User: What chemical problem does this site on the HoxE domain protein of the Bacillota bidirectional hydrogenase complex pose for an antibody Fv?

Target: MMTINICIGSACHLKGSYNVVSELQEMIEESGLGDRVELTGVFCLGHCTDAVSVQIGDEVFSVNTDNVGEFFKNQVLAKI

Starting design: VH: QVQLVQSGAEVKKPGSSVKVSCKASGGTSPAYAISWVRQAPGQGLEYLGYIYSVNGRTRYNQKFKGRVTITADKSTSTAYMELSSLRSEDTAVYYCARAEIDLRRFEIGFYWGQGTMVTVSS VL: DVVMTQSPLSLPVTLGQPASISCRSSQSLENKESYFFFYWFQQRPGQSPRRLIYKVSNRSSGVPDRFSGSGSGTDFTLKISRVEAEDVGVYYCMQMLNDQWTFGQGTKLEIK

In silico complex, binder last:
């Protein structure tokens, strides 16, 4: 089970966390990964980024609607 | 269902401290905040601060800076709020509230303790 | 510092009549994504608060459809189409912008 922590605090929310959550949920469903990937909302990760802060394990990524597809491919599909 | 049970009522003298506990049961989410809110008799709700479960970080209402300390013990699923240098104006019911994120509905669920009356009097 | 200002602070209402409560925020919720952080809470006499309305206009589970929320920007409204005896209590708007909870002063609804 891979857990993806998505920041939904007010700073990240203004950077588009709702859209990132929606796209990731859609990609997980379309890929049939609902049993192997879990999306979890978190308030503060302590790591400010230019876009939405997303964490897998100990790594924090900066994700927006422009790069969420590449993020999913490289960090989710490639590593499950 | 998440249930929050708080410690019992307290009577304190001015200048002392009080520590209120908030024990959670039934929660399954690893990511939540425990917030503390008080209500003086006949008054509105006043936010004190929170602790975040994932990393133990705290944020405090600046009005209470230096007087409030919020902690948590994961092994007992219990959060604590300590208010120091008590004054009569601190007489209030103190609530803990747990905020859990539900990404499927994109909303925050709130669970409140029953409240703890703290009376500060000579 | 965000300030939430409610009006009126005391609201006596005849049973079966409508009620309306205003909440003004000193900081604008300028887009729909910000609505995630706006709530109405109900506190019945002797009880803890409970979430009544979330995301400006969505009713929590078990909240009757006579309750409705609306608004945008800095101005938000809670309406009760026909007040019932069980609606007695204090109503608070609240927002979580800047990861702090800010409550309005509360509106005490009473049956006259």
């Amino acid at each position: 089970m891979m857990t993806i922590n998505i920041c939904i605090g007010s700073a990240c929310h203004l950077k588009g966390s709702y859209n990132v959550v929606s796209e990731l949920q859609e990609m997980i469903e379309e890929s049939g990964l609902g049993d192997r990937v879990e999306l979890t909302g978190v308030f503060c990760l302590g790591h400010c980024t230019d876009a939405v802060s997303v964490q897998i394990g100990d790594e924090v990524f900066s994700v927006n609607t422009d790069n969420v597809g590449e993020f999913f491919k490289n960090q989710v599909l490639a590593k499950i | 269902q998440v249930q929050l049970v708080q410690s019992g009522a307290e009577v304190k003298k001015p200048g002392s401290s009080v520590k209120v506990s908030c024990k959670a049961s039934g929660g399954t989410s690893p990511a939540y905040a425990i917030s503390w809110v008080r209500q003086a008799p006949g008054q509105g709700l006043e936010y004190l601060g929170y602790i975040y479960s994932v990393n133990g970080r705290t944020r405090y209402n600046q009005k209470f800076k230096g007087r409030v300390t919020i902690t948590a013990d994961k092994s007992t699923s219990t959060a604590y709020m300590e208010l120091s240098s008590l004054r009569s104006e601190d007489t209030a019911v103190y609530y803990c509230a747990r905020a859990e994120i539900d990404l499927r509905r994109f909303e925050i669920g709130f669970y409140w303790g029953q409240g703890t009356m703290v009376t500060v009097s000579s | 510092d965000v300030v939430m200002t409610q009006s009126p602070l005391s609201l006596p209402v005849t049973l079966g009549q409508p009620a309306s409560i205003s909440c003004r925020s000193s900081q604008s919720l300028e887009n729909k994504e910000s609505y995630f952080f706006f709530y109405w809470f109900q506190q019945r006499p002797g009880q803890s608060p409970r979430r009544l309305i979330y995301k400006v206009s969505n009713r929590s589970s078990g909240v009757p459809d006579r309750f409705s929320g609306s608004g945008s920007g800095t101005d938000f409204t809670l309406k009760i189409s026909r007040v019932e005896a069980e609606d007695v209590g204090v109503y608070y708007c609240m927002q979580m912008l800047n990861d702090q909870w800010t409550f309005g002063q509360g509106t005490k609804l009473e049956i006259k």

Expert: The site spans helix, strand and loop, mixing hydrophobic side chains with polar groups and exposed backbone. A binder has to cover the greasy parts without leaving buried polar atoms unpaired. All the structures and changes in binding here are computed, not measured. Numbering runs sequentially along each chain, and binder residues are marked heavy or light.

User: The first trial pairs heavy Y52R with light E33D. Heavy Tyr52 lies against target Val42 and Phe43 and hydrogen-bonds to the latter's backbone, while the light Glu33 backbone bonds to target His13. Claim: this variant is predicted to bind better. Agree or disagree?

Expert: Disagree; it is predicted to be about equal, so the start remains the working design. The arginine keeps the backbone bond and trades target Val42 for Cys44, while the aspartate only grazes target His13 and Leu14.

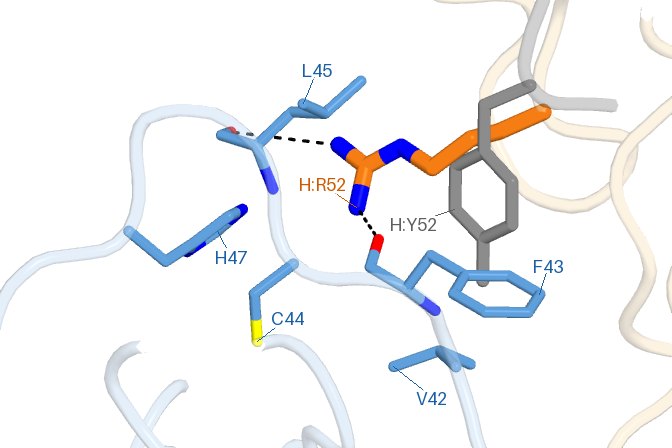
Heavy Y52R beside target Val42, Phe43 and Cys44, with the old side chain gray, the new one orange and target residues blue. The close-ups each come from a single predicted structure, whose polar contacts are dashed; the text follows the consensus of the predictions, so the two can differ.

User: Heavy Ile101 touches target Ile8, Gly41, Val42 and Phe43. Does I101Y improve complementarity?

Expert: No, predicted binding worsens. The variant cannot be placed reliably, so its contacts are unknown. A phenol ring may be too bulky for this spot.

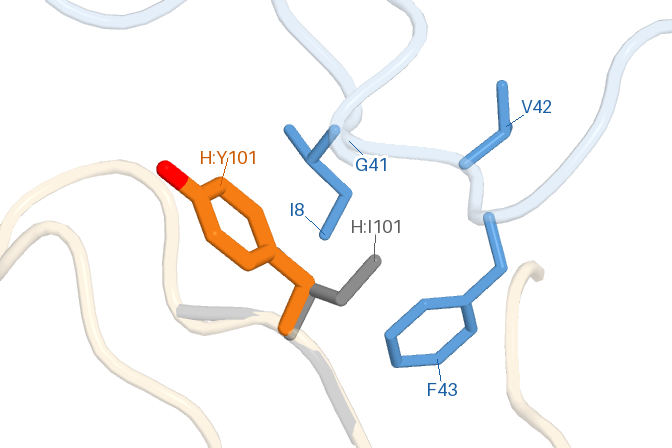
Heavy I101Y with target Ile8, Gly41, Val42 and Phe43.

User: Light Phe36 rests on target Ile8 and His13. Would F36T hurt?

Expert: Yes, it's predicted to hurt. The modelled arrangement is uncertain here too, but threonine is probably too short to cover what the ring covers.

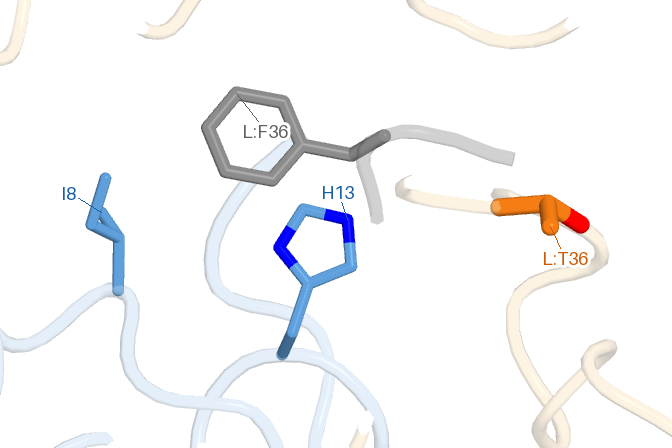
Light F36T, laid onto the earlier design's pose, with target Ile8 and His13.

User: Heavy Phe106 meets target His13, Tyr18 and Val21. Does F106H make the binder stick better?

Expert: No, predicted binding stays roughly where it is, and phenylalanine stays. Histidine hydrogen-bonds to target His13 and still touches Tyr18, but loses Val21. A polar gain may offset the lost hydrophobic contact.

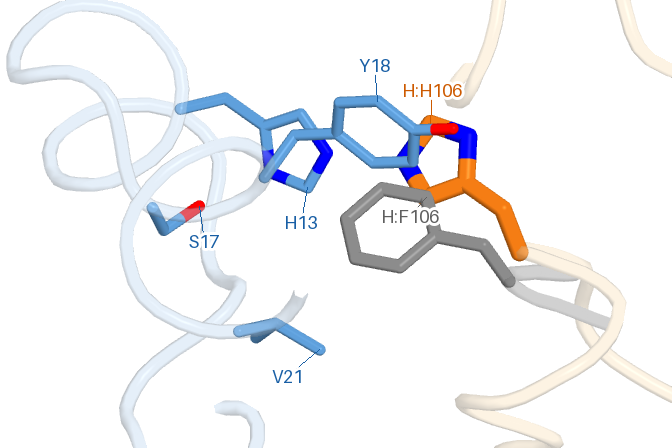
Heavy F106H with target His13, Tyr18 and Val21.

User: Back to heavy Tyr52, on target Val42 and Phe43. What's Y52M likely to do?

Expert: Likely enhance binding, by the prediction, so it enters the working design. Methionine touches both residues without the backbone hydrogen bond. Heavy Tyr50, Val54 and Arg57 now reach target Phe43, Val42 and Leu45, respectively, suggesting that a slimmer, flexible side chain lets the loop settle closer.

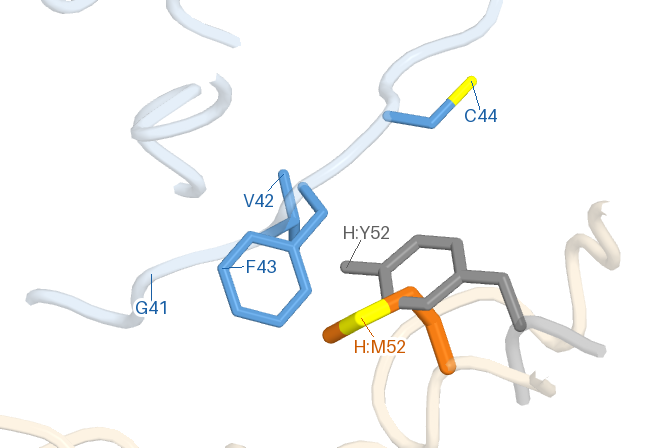
Heavy Y52M with target Val42 and Phe43.

User: Characterise the effect of light E33D alone, where the glutamate's backbone bonds to target His13.

Expert: Neutral: predicted binding is essentially unaltered, and glutamate stays. Aspartate keeps that bond and also leans on target His13. A bond made through the backbone plausibly cares little about side-chain length.

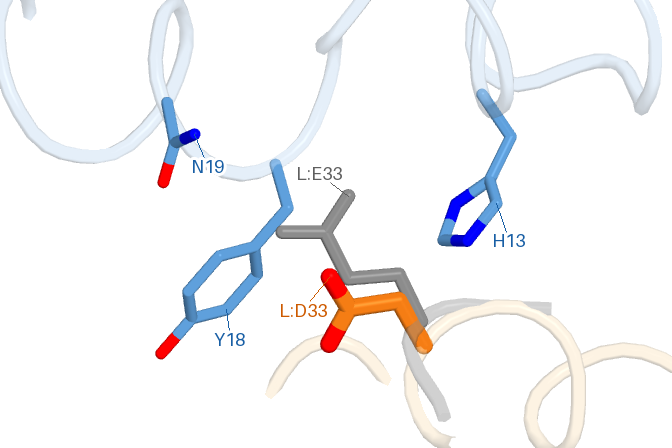
Light E33D with target His13, Tyr18 and Asn19.

User: Heavy Phe106 now contacts target Ile8, His13, Tyr18 and Val21, while light Ser34 just brushes target His13 and Leu14. Claim: heavy F106W with light S34L is predicted to beat the working design. Agree or disagree?

Expert: Agree, it is predicted to bind better, and both mutations are carried forward. Tryptophan keeps the ring's partners and adds target Ser17. The leucine and light Asn31 both settle against target Leu14. Wider coverage of the helical surface may outweigh a few contacts lost elsewhere, though this trial cannot divide the credit.

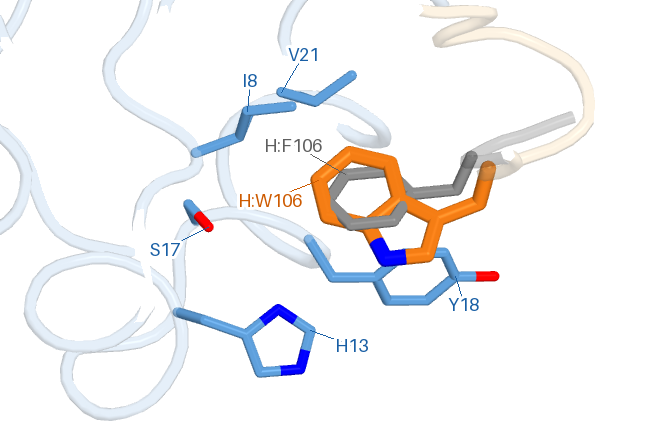
Heavy F106W with target Ile8, His13, Ser17, Tyr18 and Val21.

User: Heavy Ile101 now sits against target Ile8, Gly41 and Phe43. Does I101W improve the fit?

Expert: No, modelled binding worsens. Tryptophan adds target Val42, but heavy Leu103 loses target Gly41. As with tyrosine, the likely trouble is an aromatic ring crowding its neighbours.

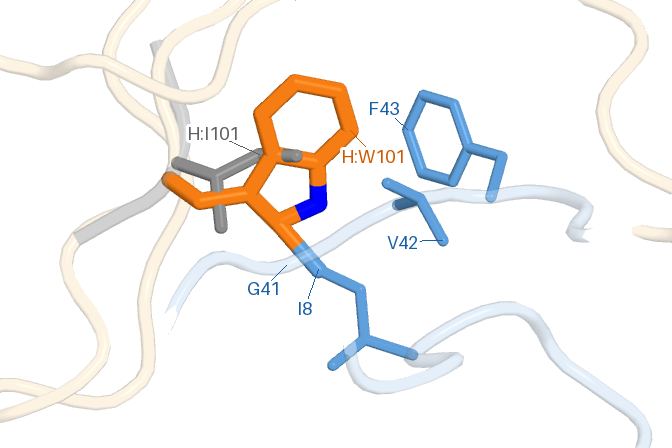
Heavy I101W with target Ile8, Gly41, Val42 and Phe43.

User: Heavy Arg104 hardly reaches target Gln25. Would R104E hurt?

Expert: No, it's predicted to help, actually, and it joins the working design. Glutamate is just as peripheral, so its own contacts don't explain the gain. Elsewhere, heavy Trp106 replaces light Glu33 as a hydrogen-bond partner of target His13, and light Leu34 reaches target Ser10.

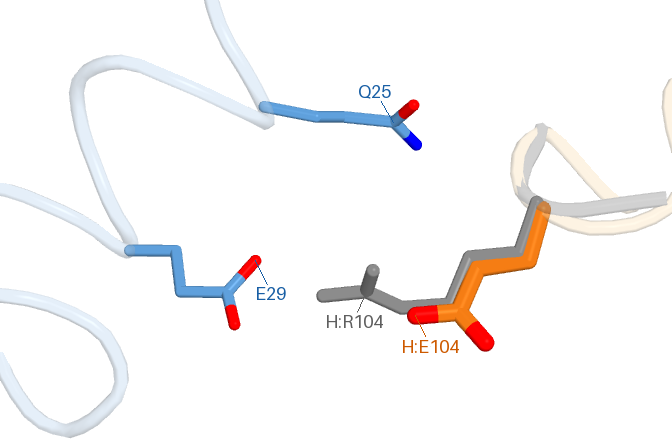
Heavy R104E with target Gln25 and Glu29.

User: The light Asn98 backbone hydrogen-bonds to target Ser10. Does N98T make the binder stick better?

Expert: No, it makes predicted binding worse. Threonine holds no lasting contact, and the light Leu97 backbone takes over the bond. Branching close to the backbone may reshape this loop.

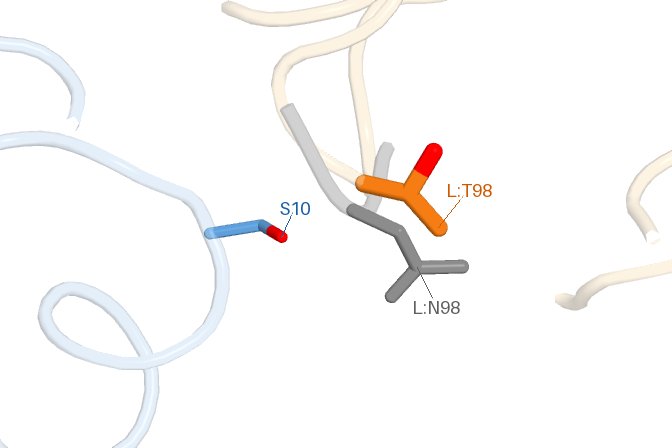
Light N98T with target Ser10.

User: Heavy Met52 now rests on target Val42. What's M52R likely to do?

Expert: Likely diminish binding, with a large predicted loss. Arginine shifts to target Cys44. Heavy Val54 and Arg57 lose target Val42 and Leu45, and heavy Asn55 loses its bond to the target Cys44 backbone. Arginine seems to undo the closer fit that methionine allows, which would explain why it looks harmless only when replacing tyrosine.

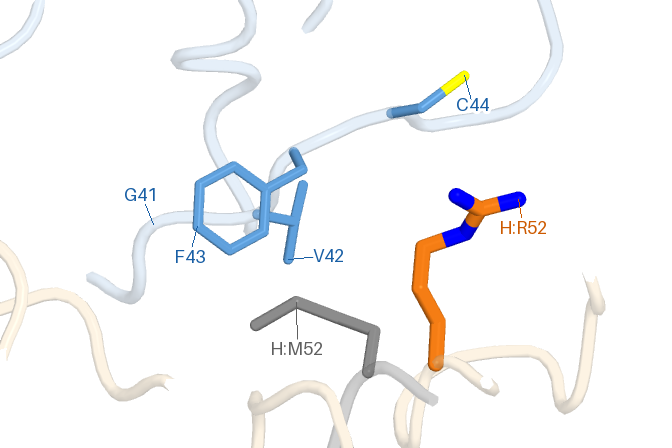
Heavy M52R with target Val42, Phe43 and Cys44.

User: Light Asp99 lies against target Phe43. Characterise the effect of D99M.

Expert: Unfavourable: computed binding suffers. Methionine touches the same ring, but heavy Ala33 loses it and heavy Arg57 loses target Gly46. The longer side chain may disturb the heavy chain's fit.

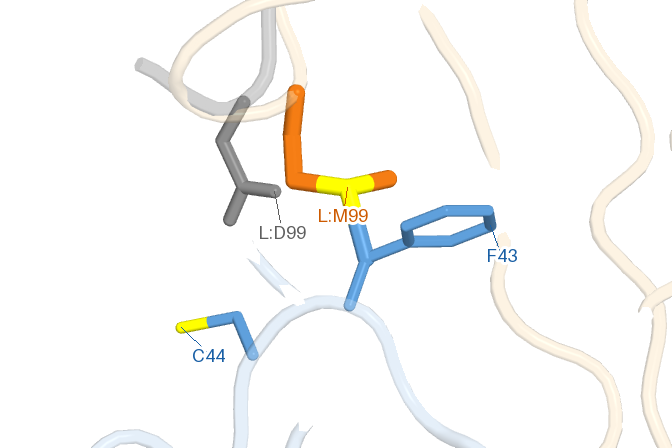
Light D99M with target Phe43 and Cys44.

User: Heavy Trp106 covers target Ile8, His13, Ser17, Tyr18 and Val21, with a hydrogen bond to His13. Claim: W106F is predicted to bind better. Agree or disagree?

Expert: Disagree; it is predicted to bind far worse. Phenylalanine loses target Ser17 and the hydrogen bond. This trial isolates the tryptophan's value in the working design, probably owed to its broader ring and NH donor.

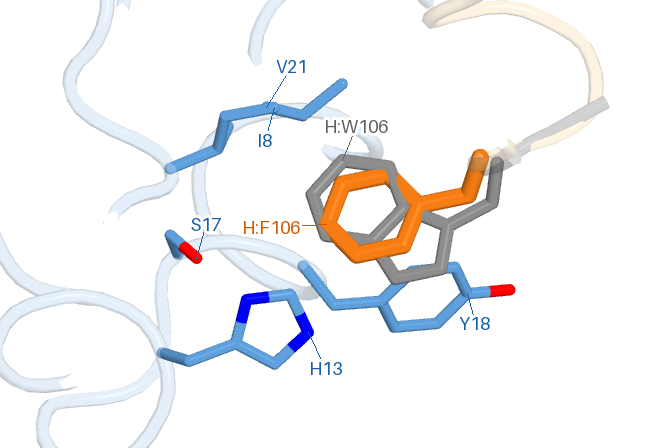
Heavy W106F with target His13, Ser17 and Tyr18.

User: Heavy Pro30 skims target Glu38 and Thr40, and heavy Met52 touches target Val42. Do P30Y and M52L together improve complementarity?

Expert: No, predicted binding worsens. Tyrosine reaches target Thr3, and leucine trades target Val42 for Phe43. Heavy Asn55 and Trp106 lose their hydrogen bonds, although heavy Arg57 picks up the target Cys44 backbone. Either mutation could be responsible.

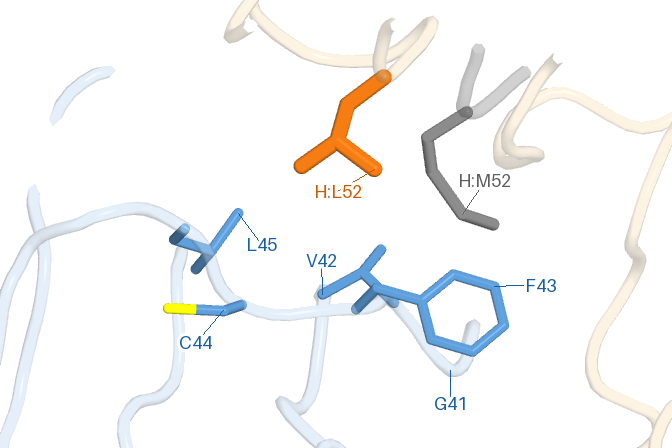
Heavy M52L with target Val42, Phe43 and Cys44.

User: Next to that lightly engaged proline, heavy Ala31 contacts target Thr40. Would heavy P30H with A31Y hurt?

Expert: Yes, the pair is predicted to hurt. Histidine finds no stable partner, and tyrosine touches only target Thr40, as alanine does. The contacts don't explain the decline or single out either mutation.

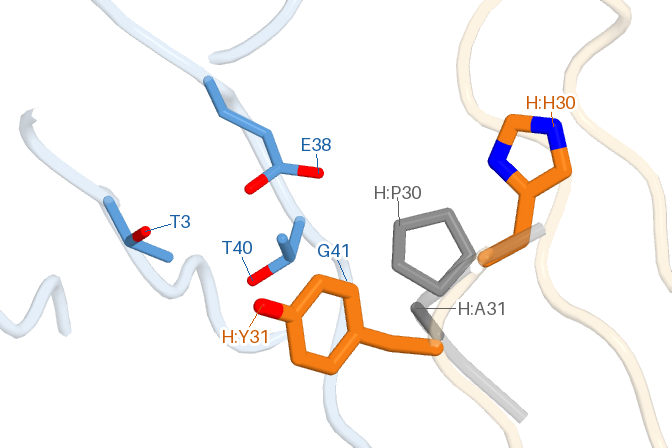
Heavy A31Y and P30H with target Thr3, Glu38 and Thr40.

User: Heavy Leu103 nestles among target Val21, Leu39, Thr40 and Gly41, and light Met96 touches target Phe43. Do heavy L103H and light M96F make the binder stick better?

Expert: No, they make predicted binding far worse. The phenylalanine keeps target Phe43, but histidine merely grazes target Gln25 and Leu39, and heavy Trp106 loses its hydrogen bond. Lost hydrophobic packing between helix and strand is a plausible cause, though neither mutation is tried alone.

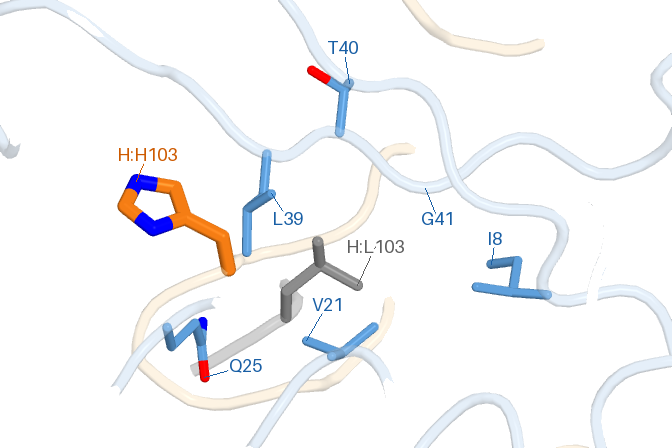
Heavy L103H with target Val21, Gln25 and Leu39.

User: Light Phe37 lies over target Gly9, Ser10 and His13. What's F37Y likely to do?

Expert: Likely diminish binding, and sharply in the prediction. Tyrosine keeps those contacts and hydrogen-bonds to target His13 and the backbone of Ile8 and Gly9. However, heavy Trp106 loses its bond to target His13 and its contact with Ser17, and light Asn31 loses target Leu14. The hydroxyl may compete with the tryptophan, and stripping away its water may cost more than the new bonds repay.

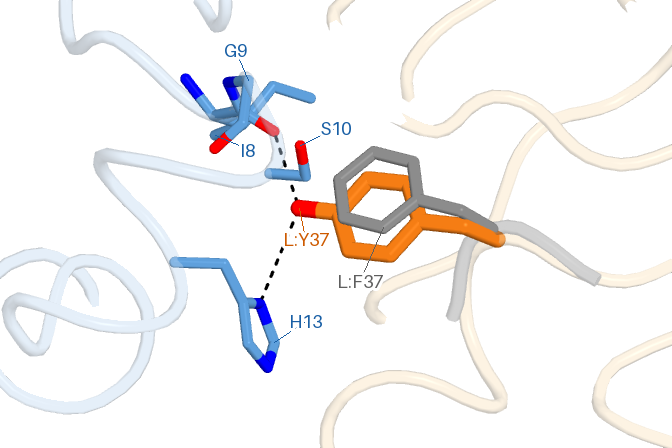
Light F37Y with target Ile8, Gly9, Ser10 and His13.

User: Heavy Ala33 touches target Phe43. Characterise the effect of A33W.

Expert: Unfavourable: predicted binding suffers. Tryptophan meets the same residue and gains no other, while heavy Arg57 loses target Leu45. The bulk may push the neighbouring loop away.

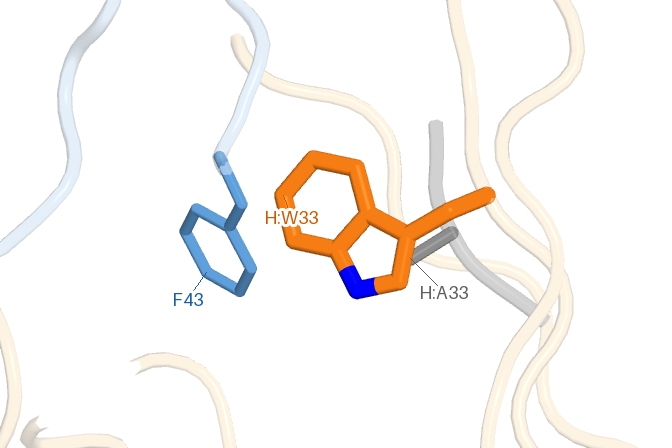
Heavy A33W with target Phe43.

User: Which design ranks highest overall?

Expert: The one carrying heavy Y52M, R104E and F106W with light S34L. It is predicted to bind far better than the start, and its interface is modelled with confidence.

Final design: VH: QVQLVQSGAEVKKPGSSVKVSCKASGGTSPAYAISWVRQAPGQGLEYLGYIMSVNGRTRYNQKFKGRVTITADKSTSTAYMELSSLRSEDTAVYYCARAEIDLERWEIGFYWGQGTMVTVSS VL: DVVMTQSPLSLPVTLGQPASISCRSSQSLENKELYFFFYWFQQRPGQSPRRLIYKVSNRSSGVPDRFSGSGSGTDFTLKISRVEAEDVGVYYCMQMLNDQWTFGQGTKLEIK

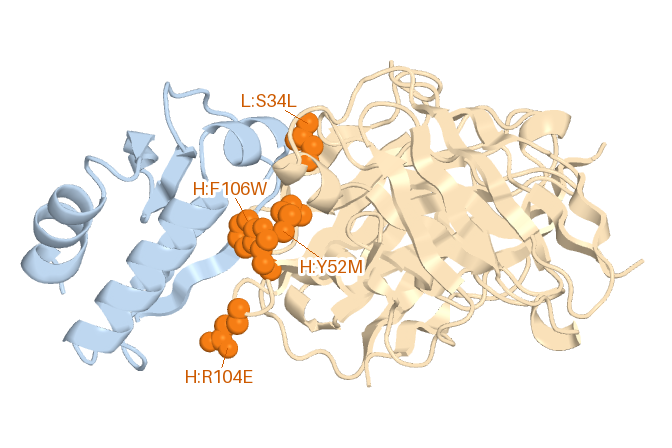
The whole final complex, with the target pale blue, the binder pale orange and side chains that differ from the start as orange spheres.

User: What does this target want from a binder?

Expert: The predictions favor aromatic cover around target His13: tryptophan at heavy 106, which both packs and hydrogen-bonds, and phenylalanines at light 36 and 37. Light Leu34 covers target Leu14, though its separate worth is untested, and light Asn98 holds target Ser10 through its backbone.

Along target Leu39 to Phe43, they favor nonaromatic hydrophobic side chains: methionine at heavy 52, isoleucine at heavy 101 and probably leucine at heavy 103. Target Phe43 is also surrounded by heavy Ala33 and Ile108 and light Met96 and Asp99. At the rim, glutamate is preferred to arginine at heavy 104, for unclear reasons.

They disfavor large rings at heavy 33 and 101, arginine in place of heavy Met52, threonine at light 36 or 98, methionine at light 99 and a hydroxyl on light Phe37. In these models, an added contact tends not to pay when it costs neighbouring residues their own.